# Redesigning an antibody Fv against a bacterial ABC transporter substrate-binding protein

The target was a bacterial ABC transporter substrate-binding protein: MALAMKHIHLCRTVALSCLLAASTTNAGEPTDLVKLTHQRSVELLRNPTLQSEDKERELNDRLRDIQFPVTDVDEMAKRVLATHWNRLTAARRKEFVDAFRGFLEGVNRIPSKHASTTLVLERETIQQDFAEVEGYFYFPMRRDARVIYKLHLVDGKWRIYDWSTWRIESVDNLRAQFNRVIANSSFEGLIKLLREKKELVDKRRAAGK

The starting Fv, with heavy (HC) and light (LC) chains each numbered sequentially: VH: EVQLVESGGGLVQPKGSLKLSCAASGFDGGYVFGNWVRQAPGKGLEWVARIGISTIVAVTYYADSVKDRFTISRDDSQSMLYLQMNNLKTEDTAMYYCVREPSDYWGQGTSVTVSS VL: DIQMTQSPASLSASVGETVTITCRASGNIRGYLAWFQQKQGKSPQLLVYNADKLEDGVPSRFSGSGSGTQYSLKINSLQPEDFGSYYCQHDSSYSMTFGGGTKLEIK

Computed backbone of the complex, before any changes:
């Protein structure tokens, strides 16, 4: 199934770096949001009291608490469903967003060995309520991973709704897969599958793996 | 260090079938996208097929020249990538390379010759 | 669907010369472009990724540049081991697209 450890580690490194904590929103800079969130995440990953295996659940919970407040999960969900979103009632949209959020929490784990990653941000563009922040992750024994964060201004605060690493865009990748599930089964089948994926991850976390 | 090794090539008659395999050696055999790329003798590189990672379900893409004849698949428990080639034509004669992303590693290739 | 137009198709040059190979995309590819070298009988080897990032172990006489739809590979002070074929490559979410290639031959 889709939870291969090596693939998960690559995706989780990218996702964690995207989800760095919000600072103050005065004149909010998309670059500053990404930078500060990354700094807070790295500080947590380097905390020696959280390095043991029995602390992995606590570490991931704290990383989630840094990263998810700066993530526009509603906007991401809307873009992932694309034309399917337009056909949903508000209640069905909320049902999907809740399932999608649980799914994202499950797949965004970072192994502690990635605490040494360095994020270099090079360029920012802003057009009205949308921004892009471009840069690289430096991995000491791997190629520099080009990253692009896409942000949306919501209630006076910038929030991340998409990101790409090595040209692999999160929204596009998930949309292709979700469209395949909807075509082969149904929207209800997709919801069930997202919930099952979260339950499997939660069982592994409870078992200490 | 990851090394990719393709296998399963050979000589086959038109309308025949072959299945190509791509194995990884080393610690990091995982990949997000798996690709097959081919090169006919004396010609350039031609992309053939792609399969995405199955976070939920794997999605496949094909070049028009091979659509409906070739099937790409993956087995993530063994870090394998496959290409099933059916109804082969002489223009399918090429060296076939496995390419895995995001690391963009290329194998050394396996040769396919379609000749009557 | 992005198409890549690579030029020249072939090029003769002497050791010590500087050459430039170009690649034009049919639409904006945002620097998602790589350059590969292929020696006869061998698989392609990555030289440059993300338009201007040199792969580890590649000599500094190689350089990539460009943005938008226009990209170049420059080889300064050619060495005997630099002769072979060169390809540009763009990788989208759905497929790979290659330039037609440039055969670099010794004069």
């Amino acid at each position: 199934m889709a939870l291969a450890m090596k693939h998960i580690h690559l995706c989780r490194t990218v996702a964690l770096s995207c989800l760095l904590a919000a600072s103050t929103t005065n004149a909010g800079e998309p670059t500053d949001l990404v930078k500060l969130t990354h700094q807070r995440s790295v500080e947590l990953l380097r905390n020696p009291t959280l390095q043991s295996e029995d602390k992995e659940r606590e570490l991931n919970d704290r990383l989630r608490d840094i990263q998810f407040p700066v993530t526009d999960v509603d906007e991401m969900a809307k873009r992932v469903l694309a034309t399917h979103w337009n056909r949903l009632t508000a209640a069905r949209r909320k049902e999907f967003v809740d399932a999608f959020r649980g799914f994202l929490e499950g797949v965004n784990r970072i192994p502690s060995k990635h605490a040494s990653t360095t994020l270099v941000l090079e360029r920012e563009t802003i057009q009205q309520d949308f921004a892009e922040v471009e840069g690289y992750f430096y991995f000491p024994m791997r190629r520099d991973a080009r990253v692009i964060y896409k942000l949306h201004l919501v209630d006076g605060k910038w929030r991340i709704y998409d990101w790409s690493t090595w040209r692999i865009e999160s929204v596009d990748n998930l949309r292709a897969q979700f469209n395949r599930v909807i075509a082969n089964s149904s929207f209800e089948g997709l919801i069930k599958l997202l919930r099952e994926k979260k339950e499997l991850v939660d069982k592994r976390r409870a078992a200490g793996k | 260090e990851v090394q990719l090794v393709e296998s399963g090539g050979g000589l086959v008659q038109p309308k025949g079938s072959l299945k190509l395999s791509c194995a990884a050696s080393g610690f990091d055999g995982g990949y997000v996208f798996g690709n097959w790329v081919r090169q006919a003798p004396g010609k350039g590189l031609e992309w053939v097929a792609r399969i995405g990672i199955s976070t939920i379900v794997a999605v496949t893409y094909y070049a028009d020249s091979v659509k409906d004849r070739f099937t790409i698949s993956r087995d993530d428990s063994q870090s394998m990538l496959y290409l099933q080639m059916n109804n082969l034509k002489t223009e399918d004669t090429a060296m076939y390379y496995c390419v895995r992303e995001p690391s963009d590693y290329w194998g050394q290739g396996t040769s396919v010759t379609v000749s009557s | 669907d992005i198409q890549m137009t690579q030029s020249p198709a072939s090029l003769s040059a002497s050791v010590g010369e500087t050459v430039t190979i170009t690649c034009r995309a049919s639409g904006n590819i945002r620097g998602y472009l790589a350059w590969f070298q292929q020696k006869q009988g061998k698989s392609p080897q990555l030289l440059v990724y993300n338009a201007d990032k040199l792969e580890d172990g590649v000599p500094s006489r190689f350089s990539g540049s460009g943005s938008g739809t226009q990209y170049s590979l420059k080889i300064n002070s050619l060495q005997p081991e630099d002769f072979g074929s060169y390809y540009c490559q763009h990788d989208s979410s759905y497929s790979m697209t290659f330039g037609g290639g440039t055969k670099l031959e010794i004069k």

All structures, and all judgments of whether a replacement helped binding, were computed rather than measured.

## Variant 1: HC Gly30Phe/LC Arg30Lys

HC Gly30 in CDR-H1 had no stable contact, while LC Arg30 in CDR-L1 made a salt bridge with target Glu132 and a backbone hydrogen bond to target Arg146. What the pair produced was weaker predicted binding, so the starting Fv remained the working design.

HC Phe30 reached target Phe139 and Trp166, but LC Lys30 kept neither of arginine's interactions. Lysine has the same charge with less reach and fewer hydrogen-bond donors, and that loss probably outweighed the new packing.

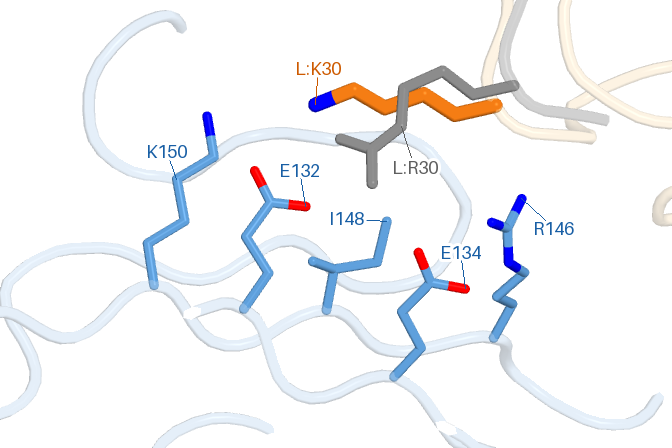
LC Arg30Lys, with the old side chain gray, the new one orange, and target residues including Glu132 and Arg146 blue. Each close-up shows one of several predicted models, with close polar atoms joined by dashes; some don't hold up in repeat predictions, and the text doesn't count them.

## Variant 2: HC Asp104Phe/LC Asp56Thr

HC Asp104 in CDR-H3 only grazed target Arg143, and LC Asp56 in CDR-L2 had no regular partner. The complex bearing both replacements was predicted to be tighter, and this became the working design.

Neither position changed its contacts, so they offered no clear explanation. Elsewhere, HC Thr55 gained target Val107, and HC Ile56 traded packing against target Lys197 for Gln177 and Leu194.

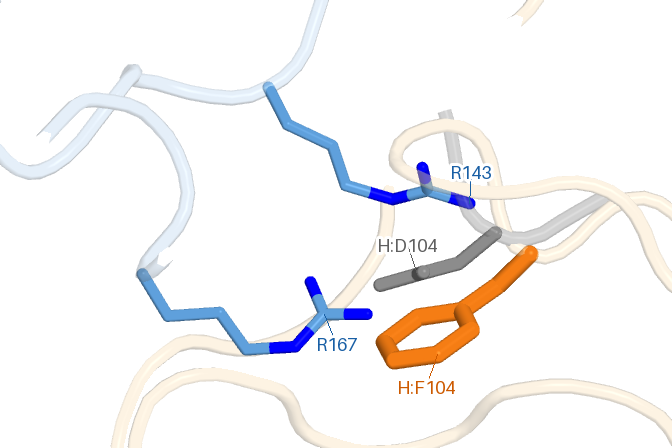
HC Asp104Phe beside target Arg143 and Arg167.

## Variant 3: HC Phe104Ile/LC Asn50Lys

HC Phe104 brushed target Arg143, and LC Asn50 in CDR-L2 lightly touched target Asp144 and Arg146. Here the replacements sharply lowered predicted binding and were dropped.

The variant could not be placed reliably on the target. A lysine near target Arg146 might have been repelled, but that remained a guess, and the isoleucine could also have contributed.

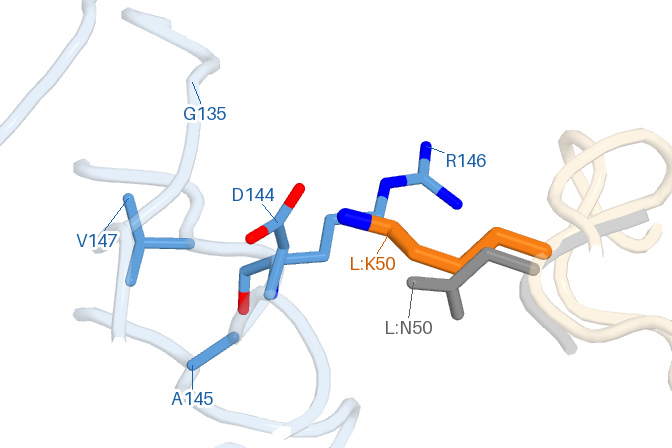
LC Asn50Lys, overlaid on the earlier design's pose, near target Asp144 and Arg146.

## Variant 4: HC Phe33Ser/LC Ser93Arg

HC Phe33 in CDR-H1 rested against target Ile168, while LC Ser93 in CDR-L3 just reached target Asp172. Versus the working design, this variant was predicted to bind about equally well, and it was not kept.

LC Arg93 formed a salt bridge with target Asp172, but HC Ser33 lost its contact and HC Ile56 left target Leu194. The new charge pair may have offset the lost hydrophobic packing.

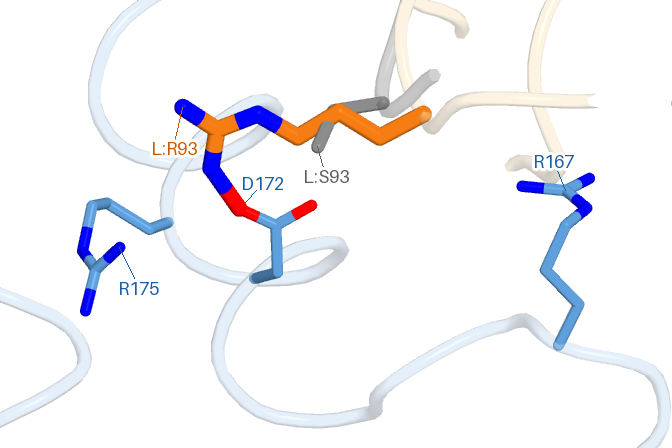
LC Ser93Arg with target Arg167, Asp172 and Arg175.

## Variant 5: HC Ser103Tyr/LC Lys53Arg

HC Ser103 in CDR-H3 made a backbone hydrogen bond to target Arg143, and LC Lys53 in CDR-L2 had no persistent contact. With these replacements, the modelled binder gripped the target better and became the working design.

HC Tyr103 kept the backbone bond and added packing against target His7, Arg142 and Trp166. LC Arg53 lay against target Tyr136 and formed salt bridges with target Glu122 and Asp144, a setting well suited to its flat, charged guanidinium group. Either replacement could have driven the gain, which came despite HC Thr55 and Ile56 losing contacts with target Gln177.

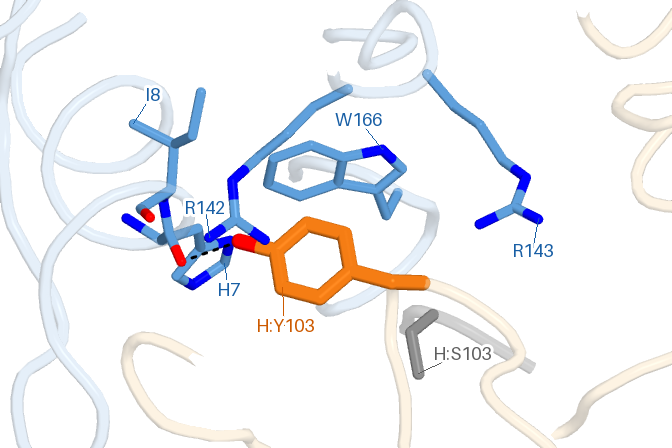
HC Ser103Tyr among target His7, Arg142, Arg143 and Trp166.

## Variant 6: HC Ile53Met/HC Tyr103Phe

HC Ile53 in CDR-H2 touched target Cys11 and made a backbone hydrogen bond to target Gln177. HC Tyr103 contacted target His7, Arg142, Arg143 and Trp166. For this pair, binding was expected to hold, and the working design stayed unchanged.

HC Met53 switched to target Arg12, while HC Phe103 retained only target Trp166 and the backbone bond to Arg143. The tyrosine hydroxyl therefore seemed dispensable here, unless methionine compensated for it.

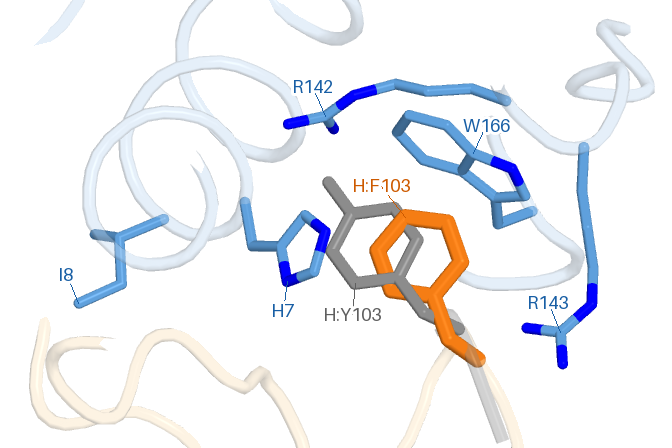
HC Tyr103Phe with target His7, Arg142, Arg143 and Trp166.

## Variant 7: HC Phe33Ala/LC Glu55Asp

HC Phe33 lay against target Arg167 and Ile168, and LC Glu55 in CDR-L2 formed a salt bridge with target Arg143. What these replacements produced was weaker computed binding, so both were discarded.

LC Asp55 preserved the bridge, but the pose shifted and neither HC Ala33 nor HC Val32 held target Ile168, although HC Ile53 picked it up. Losing the ring was a plausible cost, this time without the new salt bridge of variant 4.

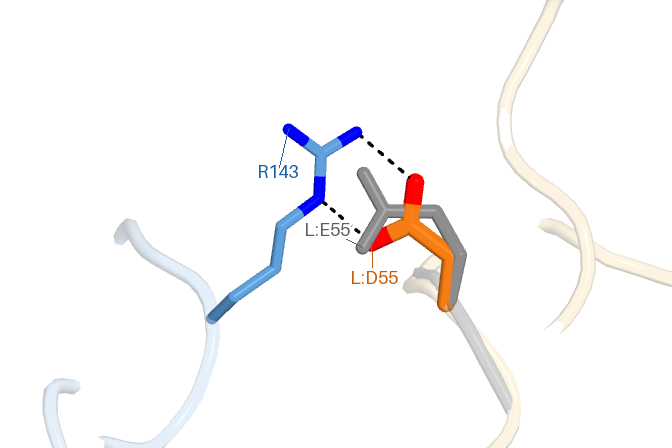
LC Glu55Asp next to target Arg143.

## Variant 8: HC Thr55Ile/LC Tyr32Phe

HC Thr55 in CDR-H2 touched target Phe103 and made a backbone hydrogen bond to target Gln177. LC Tyr32 in CDR-L1 sat against target Arg146 and Arg167. The resulting complex was predicted to be tighter, and both replacements entered the working design.

HC Ile55 kept those contacts and added packing with target Val107, Leu174 and Gln177, while LC Phe32 added target Ile148. Each replacement removed a hydroxyl near nonpolar side chains, probably making burial easier, though their contributions could not be separated. Target Arg167 also gained a backbone hydrogen bond with HC Pro102 and packing from HC Phe104.

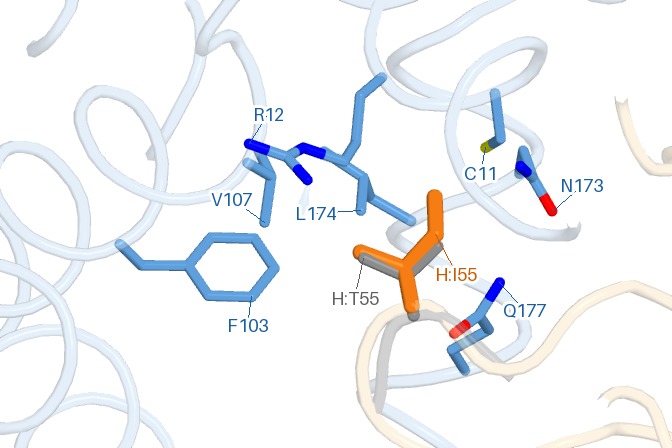
HC Thr55Ile among target Phe103, Val107, Leu174 and Gln177.

## Variant 9: HC Pro102Gly/LC Glu55Asp

HC Pro102 in CDR-H3 leaned on target Trp166 and made the backbone bond to target Arg167, while LC Glu55 now lacked a stable contact. Here the pair lowered predicted binding and was rejected.

LC Asp55 formed a salt bridge with target Arg143, but HC Gly102 only skimmed target Arg167. The pose moved, breaking the HC Glu101 salt bridge to that arginine and the packing of HC Tyr103 and Phe104. Flexible glycine probably loosened a loop that proline had braced.

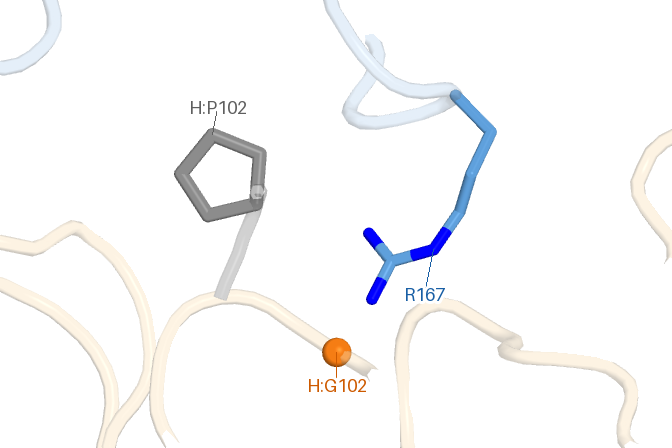
HC Pro102Gly near target Arg167, with the old binder overlaid on the new pose.

## Variant 10: HC Pro102Gly/LC Ser93Leu

HC Pro102 engaged target Trp166 and Arg167, and LC Ser93 grazed target Asp172. Versus the working design, this variant was predicted to bind worse and was set aside.

LC Leu93 met target Asp172 and Asn173, but the pose shifted, HC Glu101 again lost its salt bridge, and HC Val32 left target Ile168. A similar result with two different partner replacements pointed toward the glycine.

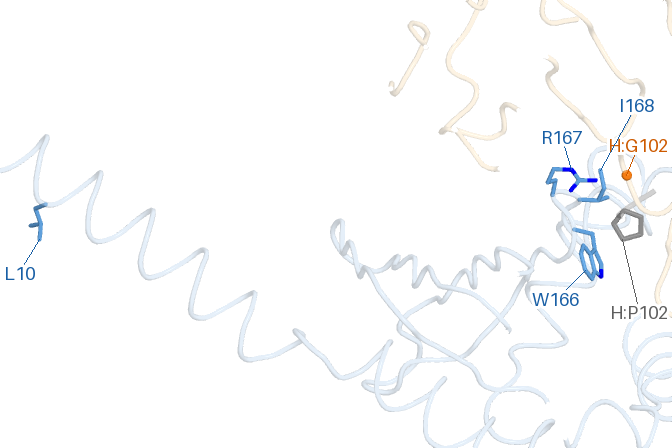
HC Pro102Gly with target Trp166, Arg167 and Ile168.

## Variant 11: HC Tyr31Thr/HC Phe104Lys

HC Tyr31 in CDR-H1 made glancing contact with target His7 and Leu10, and HC Phe104 packed against target Arg167. With these replacements, the modelled binder gripped the target worse, so neither was kept.

HC Thr31 had no lasting contact, HC Lys104 only brushed target Arg143, and HC Pro102 lost its backbone bond. A positive side chain was probably a poor substitute for an aromatic ring beside two target arginines.

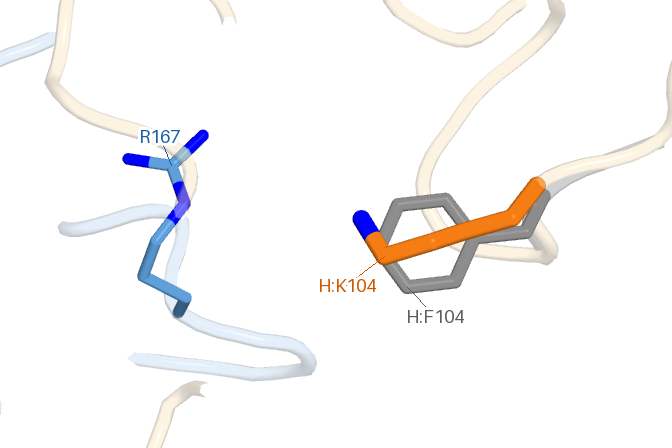
HC Phe104Lys beside target Arg167.

## Variant 12: HC Asp28Ser/LC Ser93Trp

HC Asp28 in CDR-H1 rested against target Lys6, and LC Ser93 lightly touched target Asp172. For this pair, binding was expected to fall steeply, and the working design stood.

HC Ser28 lost its contact, while LC Trp93 covered target Asp172, Asn173 and Ala176. In the shifted pose, target Arg167 gained a backbone bond with LC Asp91 but lost its interactions with HC Glu101, Pro102 and Phe104. The bulky indole may have won local contacts by levering CDR-H3 out of place.

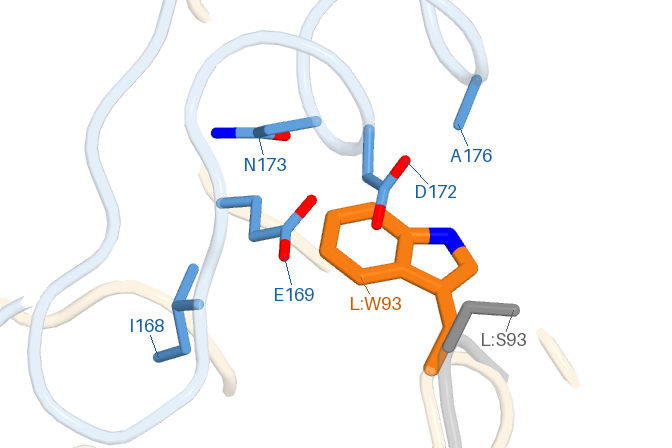
LC Ser93Trp with target Asp172, Asn173 and Ala176.

## Variant 13: LC Asn50Leu/LC Asp91Ile

LC Asn50 lay against target Arg146, and LC Asp91 in CDR-L3 formed a salt bridge with target Arg167. What the two hydrophobic replacements produced was weaker predicted binding, and they were dropped.

Both still touched their respective arginines, but the salt bridge and the HC Pro102 backbone bond disappeared. Depriving target Arg167 of a countercharge likely cost more than new hydrogen bonds elsewhere returned.

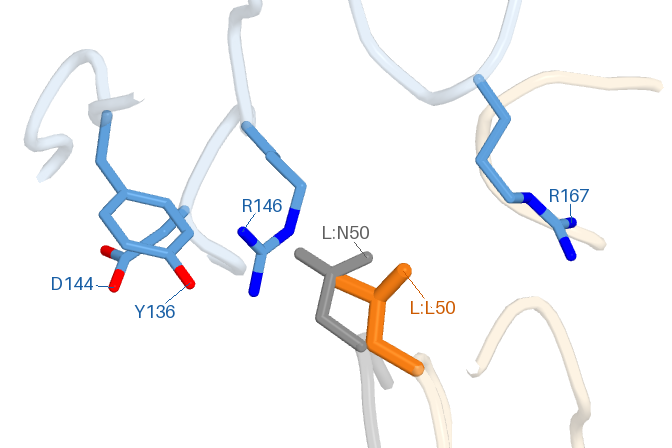
LC Asn50Leu among target Tyr136, Asp144, Arg146 and Arg167.

## Variant 14: HC Pro102Ser/HC Tyr103Phe

Both original residues packed against target Trp166, and the proline also made its backbone bond to target Arg167. The complex bearing the replacements was predicted to be looser, so they were not adopted.

Neither new residue held a contact in the altered pose. HC Glu101 lost its salt bridge, and HC Phe104 moved from target Arg167 to Arg143 and Trp166. Since variant 6 had tolerated HC Tyr103Phe, losing proline was the likelier cause.

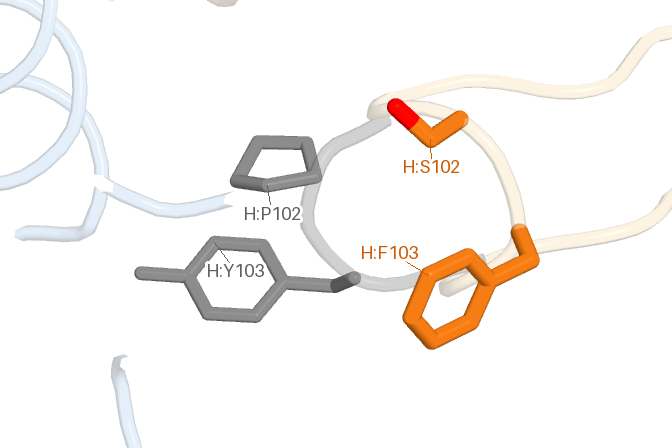
HC Pro102Ser/HC Tyr103Phe, with the old binder overlaid on the new pose and no target residue near enough to draw.

## Variant 15: HC Phe33Leu/HC Ile55Leu

HC Phe33 touched target Ile168, and HC Ile55 nestled among target Phe103, Val107, Leu174 and Gln177. Here the two leucines lowered predicted binding and were not retained.

HC Leu33 still reached target Ile168, but HC Leu55 kept only the backbone bond to target Gln177. The pose shifted, and HC Pro102 and Phe104 lost their hold on target Arg167. The helical patch apparently favored isoleucine's shape as well as its hydrophobicity, although neither leucine was tested alone.

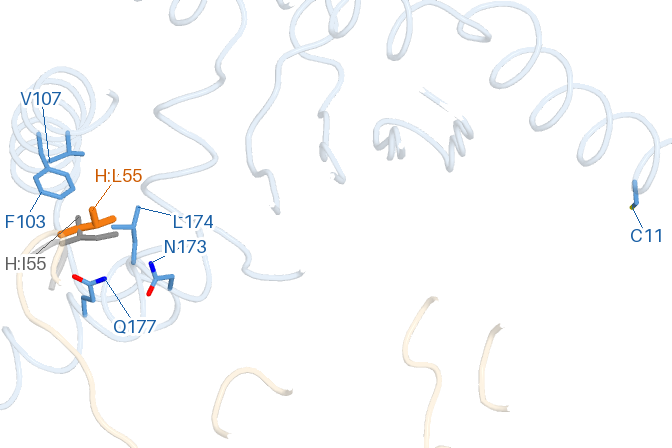
HC Ile55Leu with target Phe103, Val107, Leu174 and Gln177.

## The final design and what the predictions favored

The best design was variant 8, predicted to bind far better than the starting Fv. It carried HC Thr55Ile/Ser103Tyr/Asp104Phe and LC Tyr32Phe/Lys53Arg/Asp56Thr.

Its sequence: VH: EVQLVESGGGLVQPKGSLKLSCAASGFDGGYVFGNWVRQAPGKGLEWVARIGISIIVAVTYYADSVKDRFTISRDDSQSMLYLQMNNLKTEDTAMYYCVREPYFYWGQGTSVTVSS VL: DIQMTQSPASLSASVGETVTITCRASGNIRGFLAWFQQKQGKSPQLLVYNADRLETGVPSRFSGSGSGTQYSLKINSLQPEDFGSYYCQHDSSYSMTFGGGTKLEIK

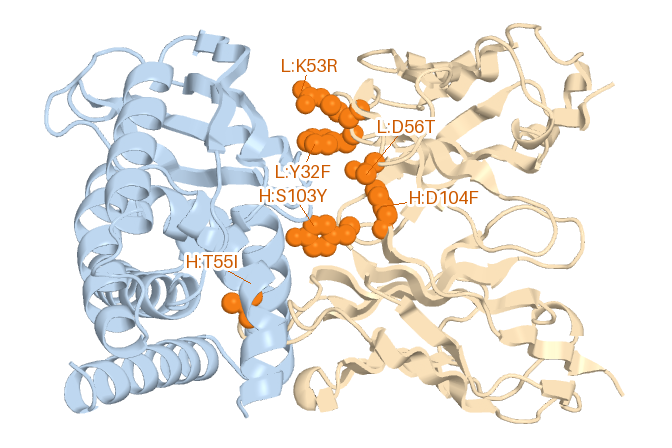
The whole final complex, with the target pale blue, the binder pale orange, and side chains that differ from the start as orange spheres.

Against the target's helices, the predictions favored beta-branched hydrophobic residues in CDR-H2: HC Ile53, Ile55, Ile56 and Val57, each with a backbone hydrogen bond to target Gln177. Around target Trp166, Arg167 and Ile168, they favored acids at HC 101 and LC 91, proline at HC 102, and aromatic rings at HC 33, HC 103, HC 104 and LC 32. Toward target Glu132, Glu122 and Asp144, designs with arginine at LC 30 and LC 53 fared better than those with lysine.

Because replacements came in pairs, these preferences remained inferences. The predictions argued against loosening CDR-H3, removing an acid from beside target Arg167, placing lysine near the target's arginines, or putting a large hydrophobic residue at LC 93. New peripheral contacts did not make up for disturbing the network around target Arg167.